A small binder has to hold a surface that mixes several kinds of chemistry. The site considered here, on a Uma2 family endonuclease from Streptomyces, offers a β-strand with backbone groups available for hydrogen bonding, aromatic and aliphatic side chains around it, and loops bearing prolines and acidic residues. The binder is a nanobody of 125 residues. None of the designs has been made or assayed, so every structure and binding effect is a prediction.

Target sequence: MTLAQWAYAAAEVPVYFIADPHAGRCRVFTHPQDGAYKRDLTVTYGEPVDLTDTVLGITLPTDEFPRD

Starting nanobody: DVQLVESGGGLVNPGGSLRLSCAASGRTISTDTIGWFRQAPGKEREFVVAINPRGIPLDAVSLEGRFTISRDNAKNTVYLQINSLRPEDTAVYYCASYRARGGIVIISSGLADYWGQGTLVTVSS

Here is the predicted structure of the unmutated complex.
């Protein structure tokens, strides 16, 4: 993680999920800037989410998220 | 012991407004993300809106911007302003708190650190 990526993580949470197993989808908010998350998208619940273009630099599985 | 207490619910006419409060005790929630959920009779609990520690709101697109969230860290309280109330907004409203894990917050009914007991909002039909 670069210094700029650490500054993002230290200043603002880089990734938010709104996880809805009943609707079968997650809303994902990334790229915090100017008091907003500049990118949001909807992904299929249970499928991996590509976060490689964020300061986290990972692909996050969602198959372990609660199903309640 | 940590407690979240919602208040401000009641009976309102369509087109009216309510301000709900989520007051915390037992911990300072200034570093928490606070989410509001609602559950109508016979339906699943659903996400409404959240606010992160920096005051950035995250809302459900289907609510058309009628819900405004704010926080007052000095009072350890989060507010939900609901405008242009409709009968389909009738529900028990719950607040929940979340902490970040590895730079991620996952707002899900199954992952809340704490829940309130709920406050009932009834919009006459």
């Amino acid at each position: 993680m670069t210094l700029a990526q650490w500054a993002y993580a230290a200043a603002e949470v880089p990734v938010y999920f709104i996880a809805d197993p009943h609707a079968g989808r997650c809303r994902v908010f990334t790229h915090p800037q100017d008091g907003a998350y500049k990118r949001d998208l909807t992904v299929t619940y249970g499928e991996p989410v590509d976060l490689t273009d964020t300061v986290l630099g990972i692909t996050l599985p969602t198959d372990e998220f609660p199903r309640d | 012991d940590v407690q979240l207490v919602e208040s401000g619910g009641g009976l309102v006419n369509p087109g009216g407004s309510l301000r709900l409060s989520c007051a915390a005790s037992g911990r300072t929630i200034s570093t928490d993300t606070i989410g509001w959920f609602r559950q109508a009779p016979g339906k699943e609990r659903e996400f409404v809106v959240a606010i992160n520690p920096r005051g950035i709101p995250l809302d459900a697109v289907s609510l058309e911007g009628r819900f405004t969230i704010s926080r007052d860290n000095a009072k350890n309280t989060v507010y939900l302003q609901i405008n242009s109330l409709r009968p389909e907004d009738t529900a028990v409203y719950y607040c929940a708190s979340y902490r970040a894990r590895g730079g991620i917050v996952i707002i899900s009914s199954g992952l809340a650190d704490y829940w309130g007991q709920g406050t009932l909002v009834t919009v006459s039909s």

Residues are numbered sequentially along each chain, not by an antibody scheme. In the starting model, the binder's CDR3 pairs with the target strand from V15 to A19, while CDR1 and CDR2 gather around target Y16 and Y37. Each step mutates the nanobody and compares it with the parent sequence, the best design so far.

## Step 1: D59S

Binder D59, in CDR2, only grazes target R27 and F29. Changing it to serine sharply decreases predicted affinity, and the variant has no reliable binding mode. Such light contact does not explain the loss, though the aspartate may offer a useful charge near R27.

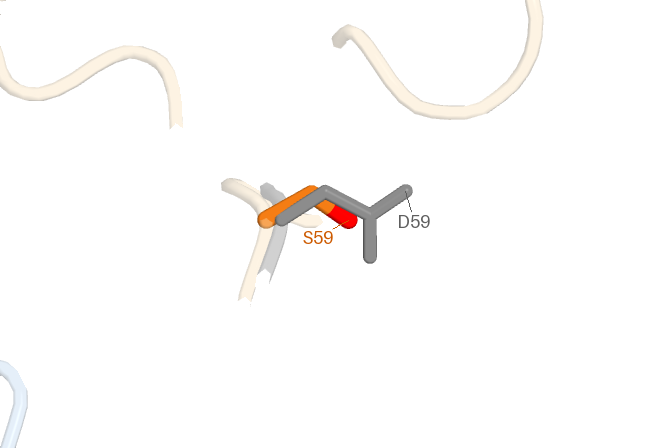
D59S, with no target residue near enough to draw; close-ups show old side chains in gray, new ones in orange and target residues in blue. These views use one predicted model apiece and draw its polar contacts as dashes; the description keeps to bonds found in a majority of the models.

## Step 2: S108R

S108, in CDR3, brushes target A19 and P66. Arginine here is predicted to reduce binding greatly. No dependable complex emerges, perhaps because a long, charged side chain is hard to fit beside these nonpolar residues.

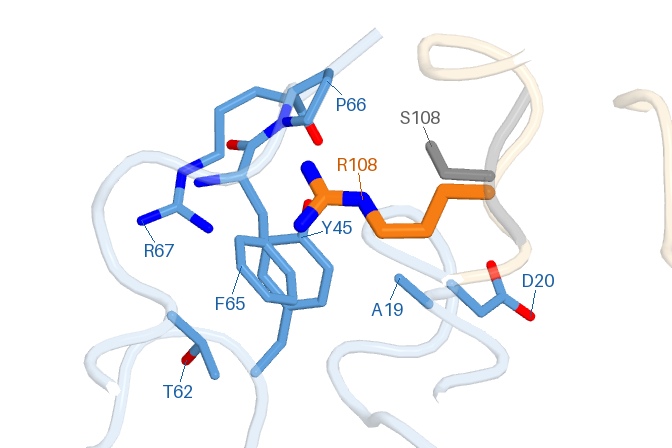
S108R laid onto the parent's pose, near target A19, F65, P66 and R67.

## Step 3: A100D, G102L and I106Y

In CDR3, A100 and G102 lightly touch target V13 and L56, respectively, while I106 rests against F17 and F65. With all three mutated, modelled affinity is much worse, and the binder's placement becomes uncertain. Added charge or bulk on a hydrophobic surface could be responsible, but the effects cannot be separated.

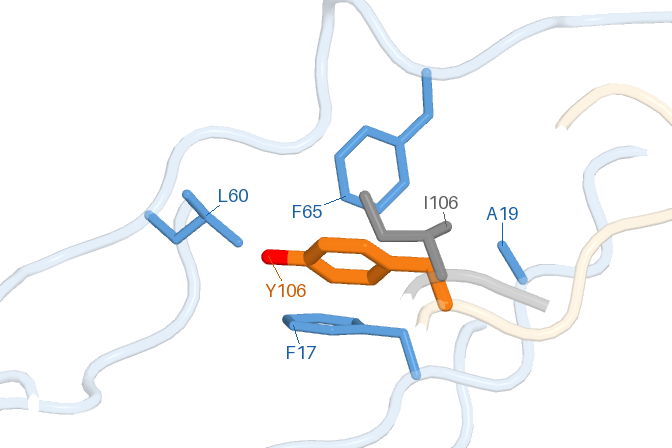
I106Y laid onto the parent's pose, with target F17, A19, L60 and F65.

## Step 4: T33I, D59F and V105Y

T33, in CDR1, contacts and hydrogen-bonds to target Y16, and D59 lies near R27 and F29. V105 sits against V13 and Y16 while pairing its backbone with V15 and F17. The variant's predicted grip is far looser, with no well-defined pose. Losing the threonine hydroxyl, crowding the strand pair or removing D59 could each contribute.

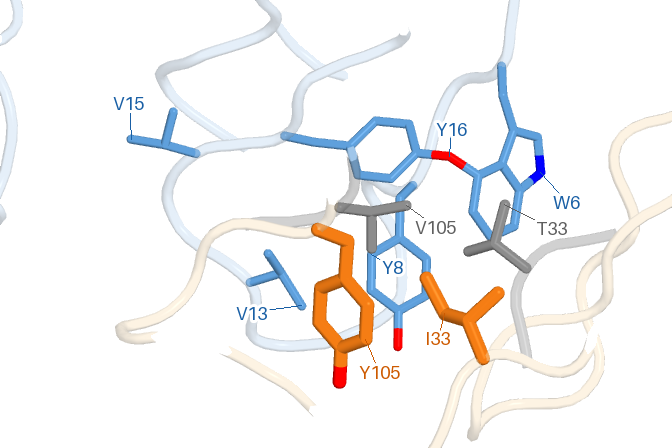
V105Y and T33I, with target V13, V15 and Y16 among the residues shown.

## Step 5: N52D, R54N and G103L

In CDR2, N52 touches target Y16 and hydrogen-bonds to Y37, and R54 lies along A11 and E12. G103, in CDR3, skims V13, P14, V15 and L56. The variant is predicted to lose much of its affinity and cannot be placed reliably. The CDR2 mutations make the loop more negative near E12, and leucine may not fit at 103; either could matter.

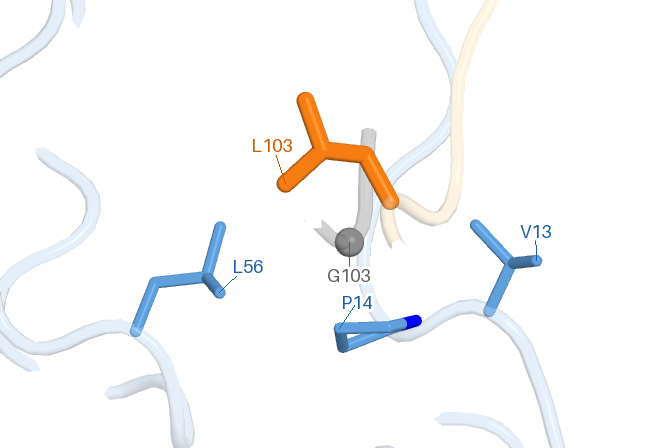
G103L laid onto the parent's pose, with target V13, P14 and L56.

## Step 6: N52V and I106S

These mutations replace the amide that bonds to target Y37 and the isoleucine that covers F17 and F65. Together they greatly decrease computed affinity, leaving the complex ill-defined. A polar contact and a hydrophobic one are given up at once, so neither can be singled out.

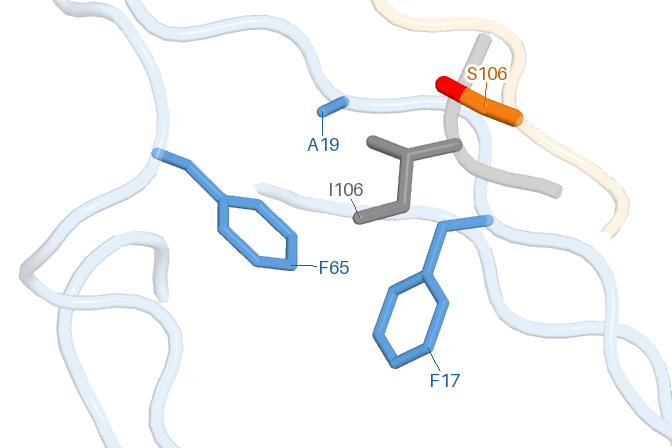
I106S laid onto the parent's pose, with target F17, A19 and F65.

## Step 7: N52S

Here N52, the partner of target Y16 and Y37, changes alone. Serine is predicted to enhance binding. It keeps the Y16 contact and hydrogen-bonds to E12 instead of Y37, while binder P53 now reaches V13 and I56 reaches A36. A shorter polar side chain probably lets CDR2 settle closer, and neither the aspartate nor the valine tried earlier has a hydroxyl to offer E12. N52S enters the parent sequence.

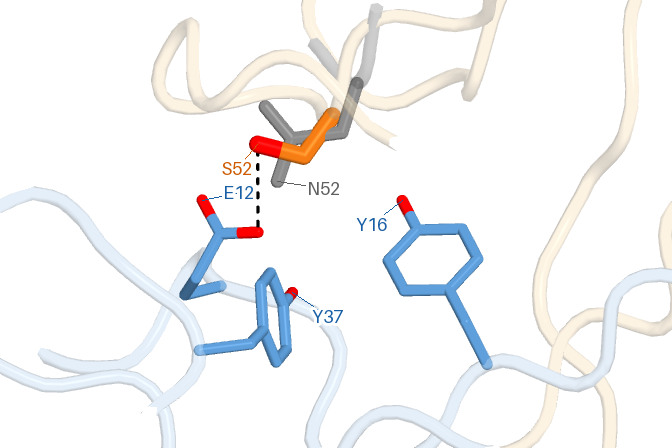
N52S, with target E12, Y16 and Y37.

## Step 8: R54N and S108G

R54 lies against target A11 and E12, with a backbone hydrogen bond to the latter, and S108 now rests on P66. Predicted affinity worsens markedly with this pair. N54 keeps both neighbors and bonds to the A11 backbone, but G108 has no stable contact, and the bond from S52 to E12 disappears. Weaker anchoring at E12 is a plausible cause.

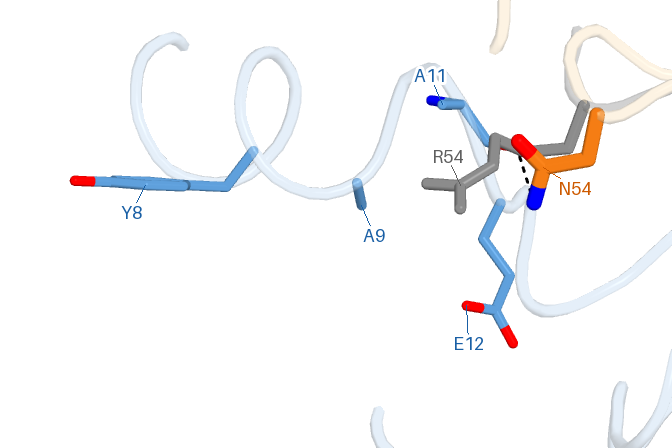
R54N, with target Y8, A9, A11 and E12.

## Step 9: A100T, S109I and G110H

A100 makes only glancing contact with target V13, and S109 and G110, also in CDR3, have no consistent partners. The variant's modelled grip is tighter than before. T100 now presses on V13 and I109 on P21, while H110 lies against P21, P66 and D68 and hydrogen-bonds to D68. The gain probably comes from covering unused surface, though each mutation's share is unknown. All three are carried forward.

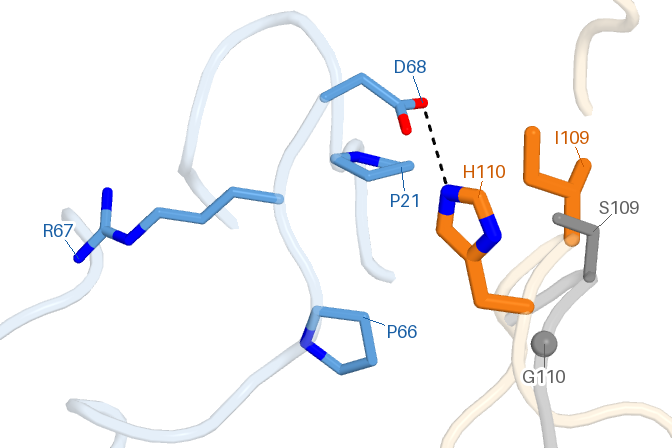
G110H and S109I, with target P21, P66, R67 and D68.

## Step 10: I109V

I109 leans on target P21. With valine, one methylene smaller, the binder is predicted to keep about the same affinity. V109 scarcely reaches the proline, which suggests that close contact here contributes little. The parent sequence retains isoleucine.

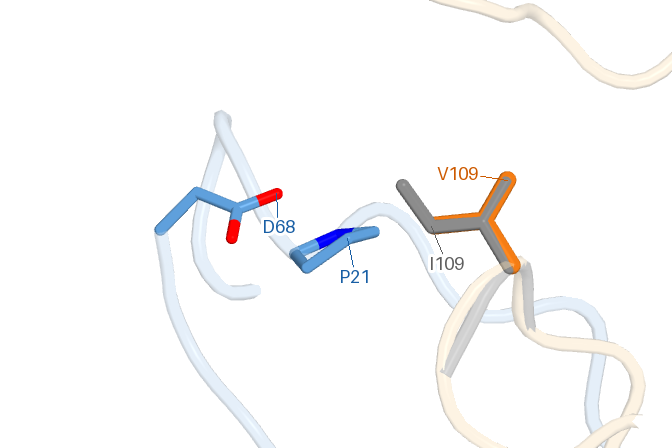
I109V, with target P21 and D68.

## Step 11: I104W and H110V

I104 nestles among target F17, L56 and L60, and H110 spans P21, P66 and D68. The two mutations strongly decrease predicted affinity. W104 adds contacts with V15 and I58, but V110 retains only P66, and binder I109 leaves P21. The extra hydrophobic contact apparently cannot offset the lost histidine, or the tryptophan is itself a poor fit.

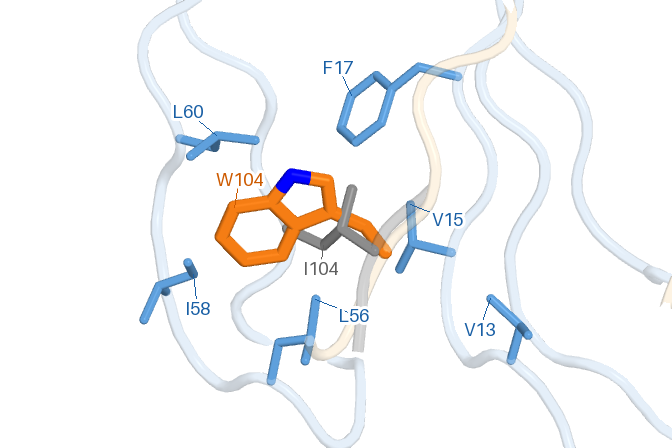
I104W, with target V15, F17, L56, I58 and L60.

## Step 12: R54N, I56N and H110G

R54 contacts target A11 and E12 and bonds to the A11 backbone. I56 covers E12, G35, A36 and Y37, and H110 holds P21, P66 and D68. This combination is expected to reduce binding substantially.

N54 touches only E12, N56 bonds to E12 but gives up A36 and Y37, and G110 keeps just a backbone bond to D68. Binder I104 also loses L60, and I109 loses P21. The new hydrogen bonds seem a poor exchange for so much packing.

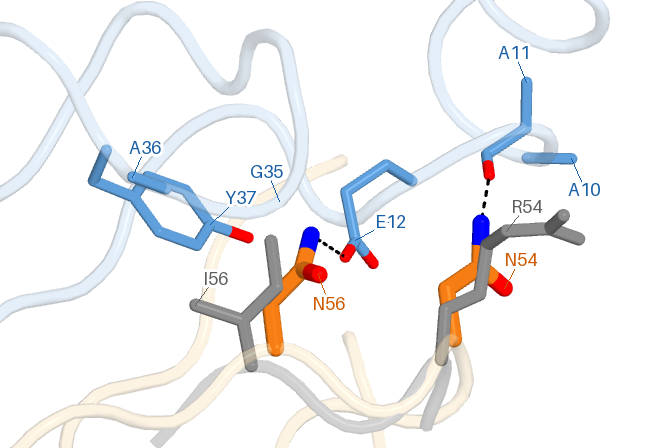
I56N and R54N, with target A11, E12, G35, A36 and Y37.

## Step 13: T33R, I56V and I107L

T33 bonds to target Y16, and I56 stretches from E12 to Y37. I107 touches Y16 and I18 while pairing its backbone with F17 and A19. Computed affinity falls steeply, and no credible pose remains. Arginine may crowd Y16, and leucine favors a strand less than β-branched isoleucine does, but no mutation is isolated.

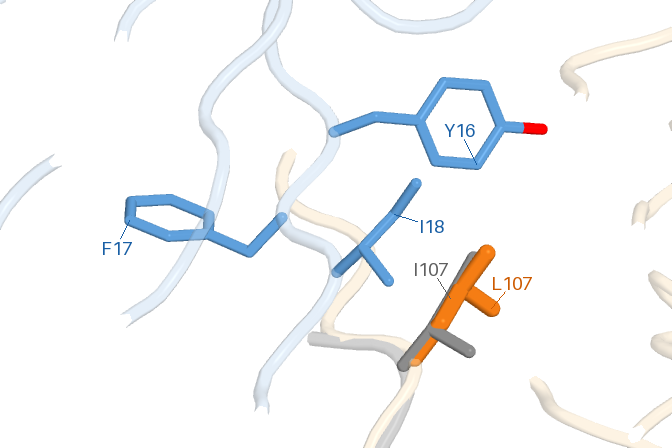
I107L, with target Y16, F17 and I18.

## Step 14: H110E

H110, hydrogen-bonded to target D68 and lying against P21 and P66, now changes alone. The predicted grip with glutamate is far looser. E110 touches only P66, and I109 again leaves P21, as it did with valine or glycine at 110. The histidine ring probably seats this part of CDR3 while donating a hydrogen bond to D68, which glutamate would instead repel.

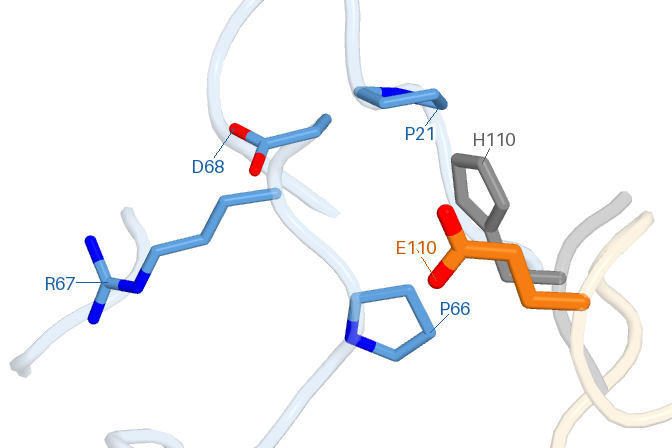
H110E, with target P21, P66, R67 and D68.

## Step 15: T33W

T33 both touches and hydrogen-bonds to target Y16. The tryptophan variant is predicted to lose a great deal of affinity, and its position on the target is unresolved. Together with the isoleucine and arginine variants, this suggests a tight space suited to a small hydroxyl-bearing residue.

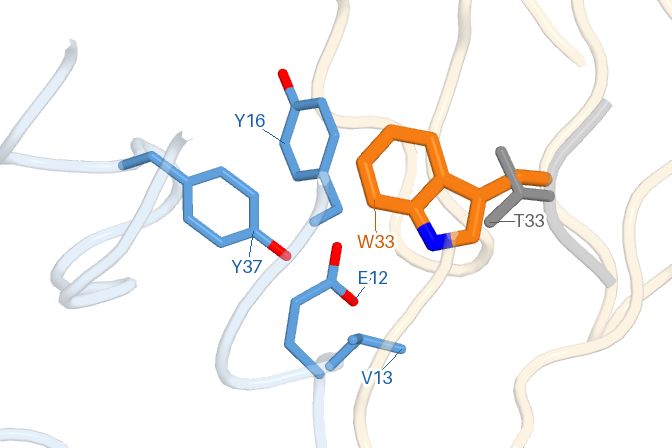
T33W, with target E12, V13, Y16 and Y37.

## Step 16: S108G and L111F

In the current parent, S108 just reaches target A19, and L111, in CDR3, rests on P66. These mutations increase predicted affinity. G108 remains marginal, whereas F111 spreads across A19, F65 and P66. The broader ring is the likelier source of the gain, although it is not tested alone. S108G also appears in the weaker variant of step 8, so its own effect is unclear. Both are kept.

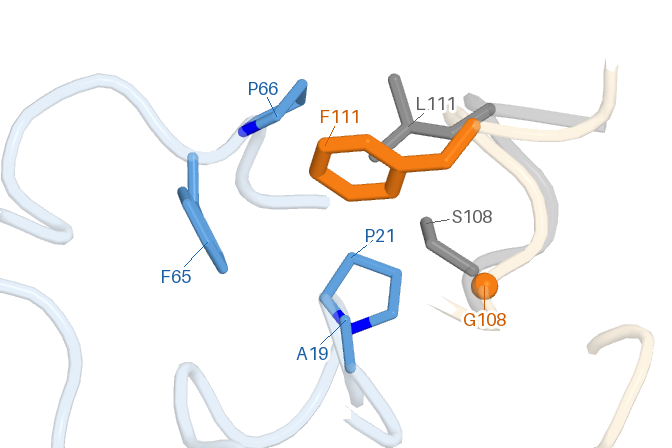
L111F and S108G, with target A19, P21, F65 and P66.

## The resulting design

The best design combines N52S, A100T, S108G, S109I, G110H and L111F. It is predicted to bind far better than the starting nanobody, through a confidently modelled interface.

Final sequence: DVQLVESGGGLVNPGGSLRLSCAASGRTISTDTIGWFRQAPGKEREFVVAISPRGIPLDAVSLEGRFTISRDNAKNTVYLQINSLRPEDTAVYYCASYRTRGGIVIIGIHFADYWGQGTLVTVSS

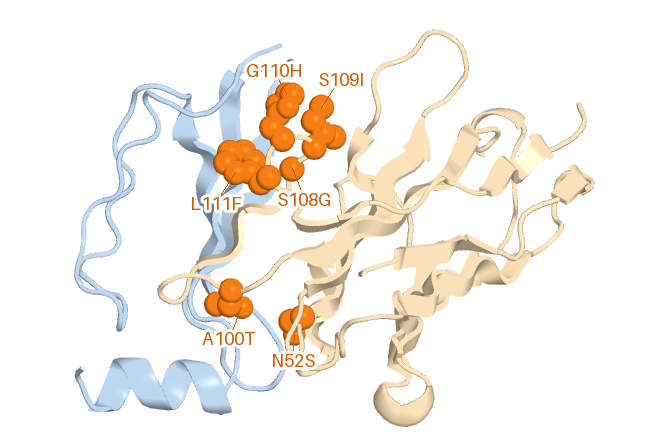
The final complex, with the target pale blue, the binder pale orange and side chains that differ from the start as orange spheres.

The predictions favor a CDR3 that pairs with target V15, F17 and A19 through the backbones of G103, V105 and I107. Branched aliphatic residues at 104 to 107 cover the surrounding hydrophobic surface, and T100 meets V13. Further along, the models favor histidine at 110 for P21, P66 and D68, and an aromatic ring at 111 for A19, F65 and P66. Position 109 accepts isoleucine or valine.

Around target Y16 and E12, the predictions favor small hydroxyl-bearing residues at binder positions 33 and 52, with I56 and L58 covering Y37 and with R54 and D59 retained. They argue against bulk at 33, arginine at 108, serine at 59 and an acid facing D68. More tentatively, because the evidence comes from combined mutations, they also disfavor bulky or polar replacements in the paired CDR3 strand.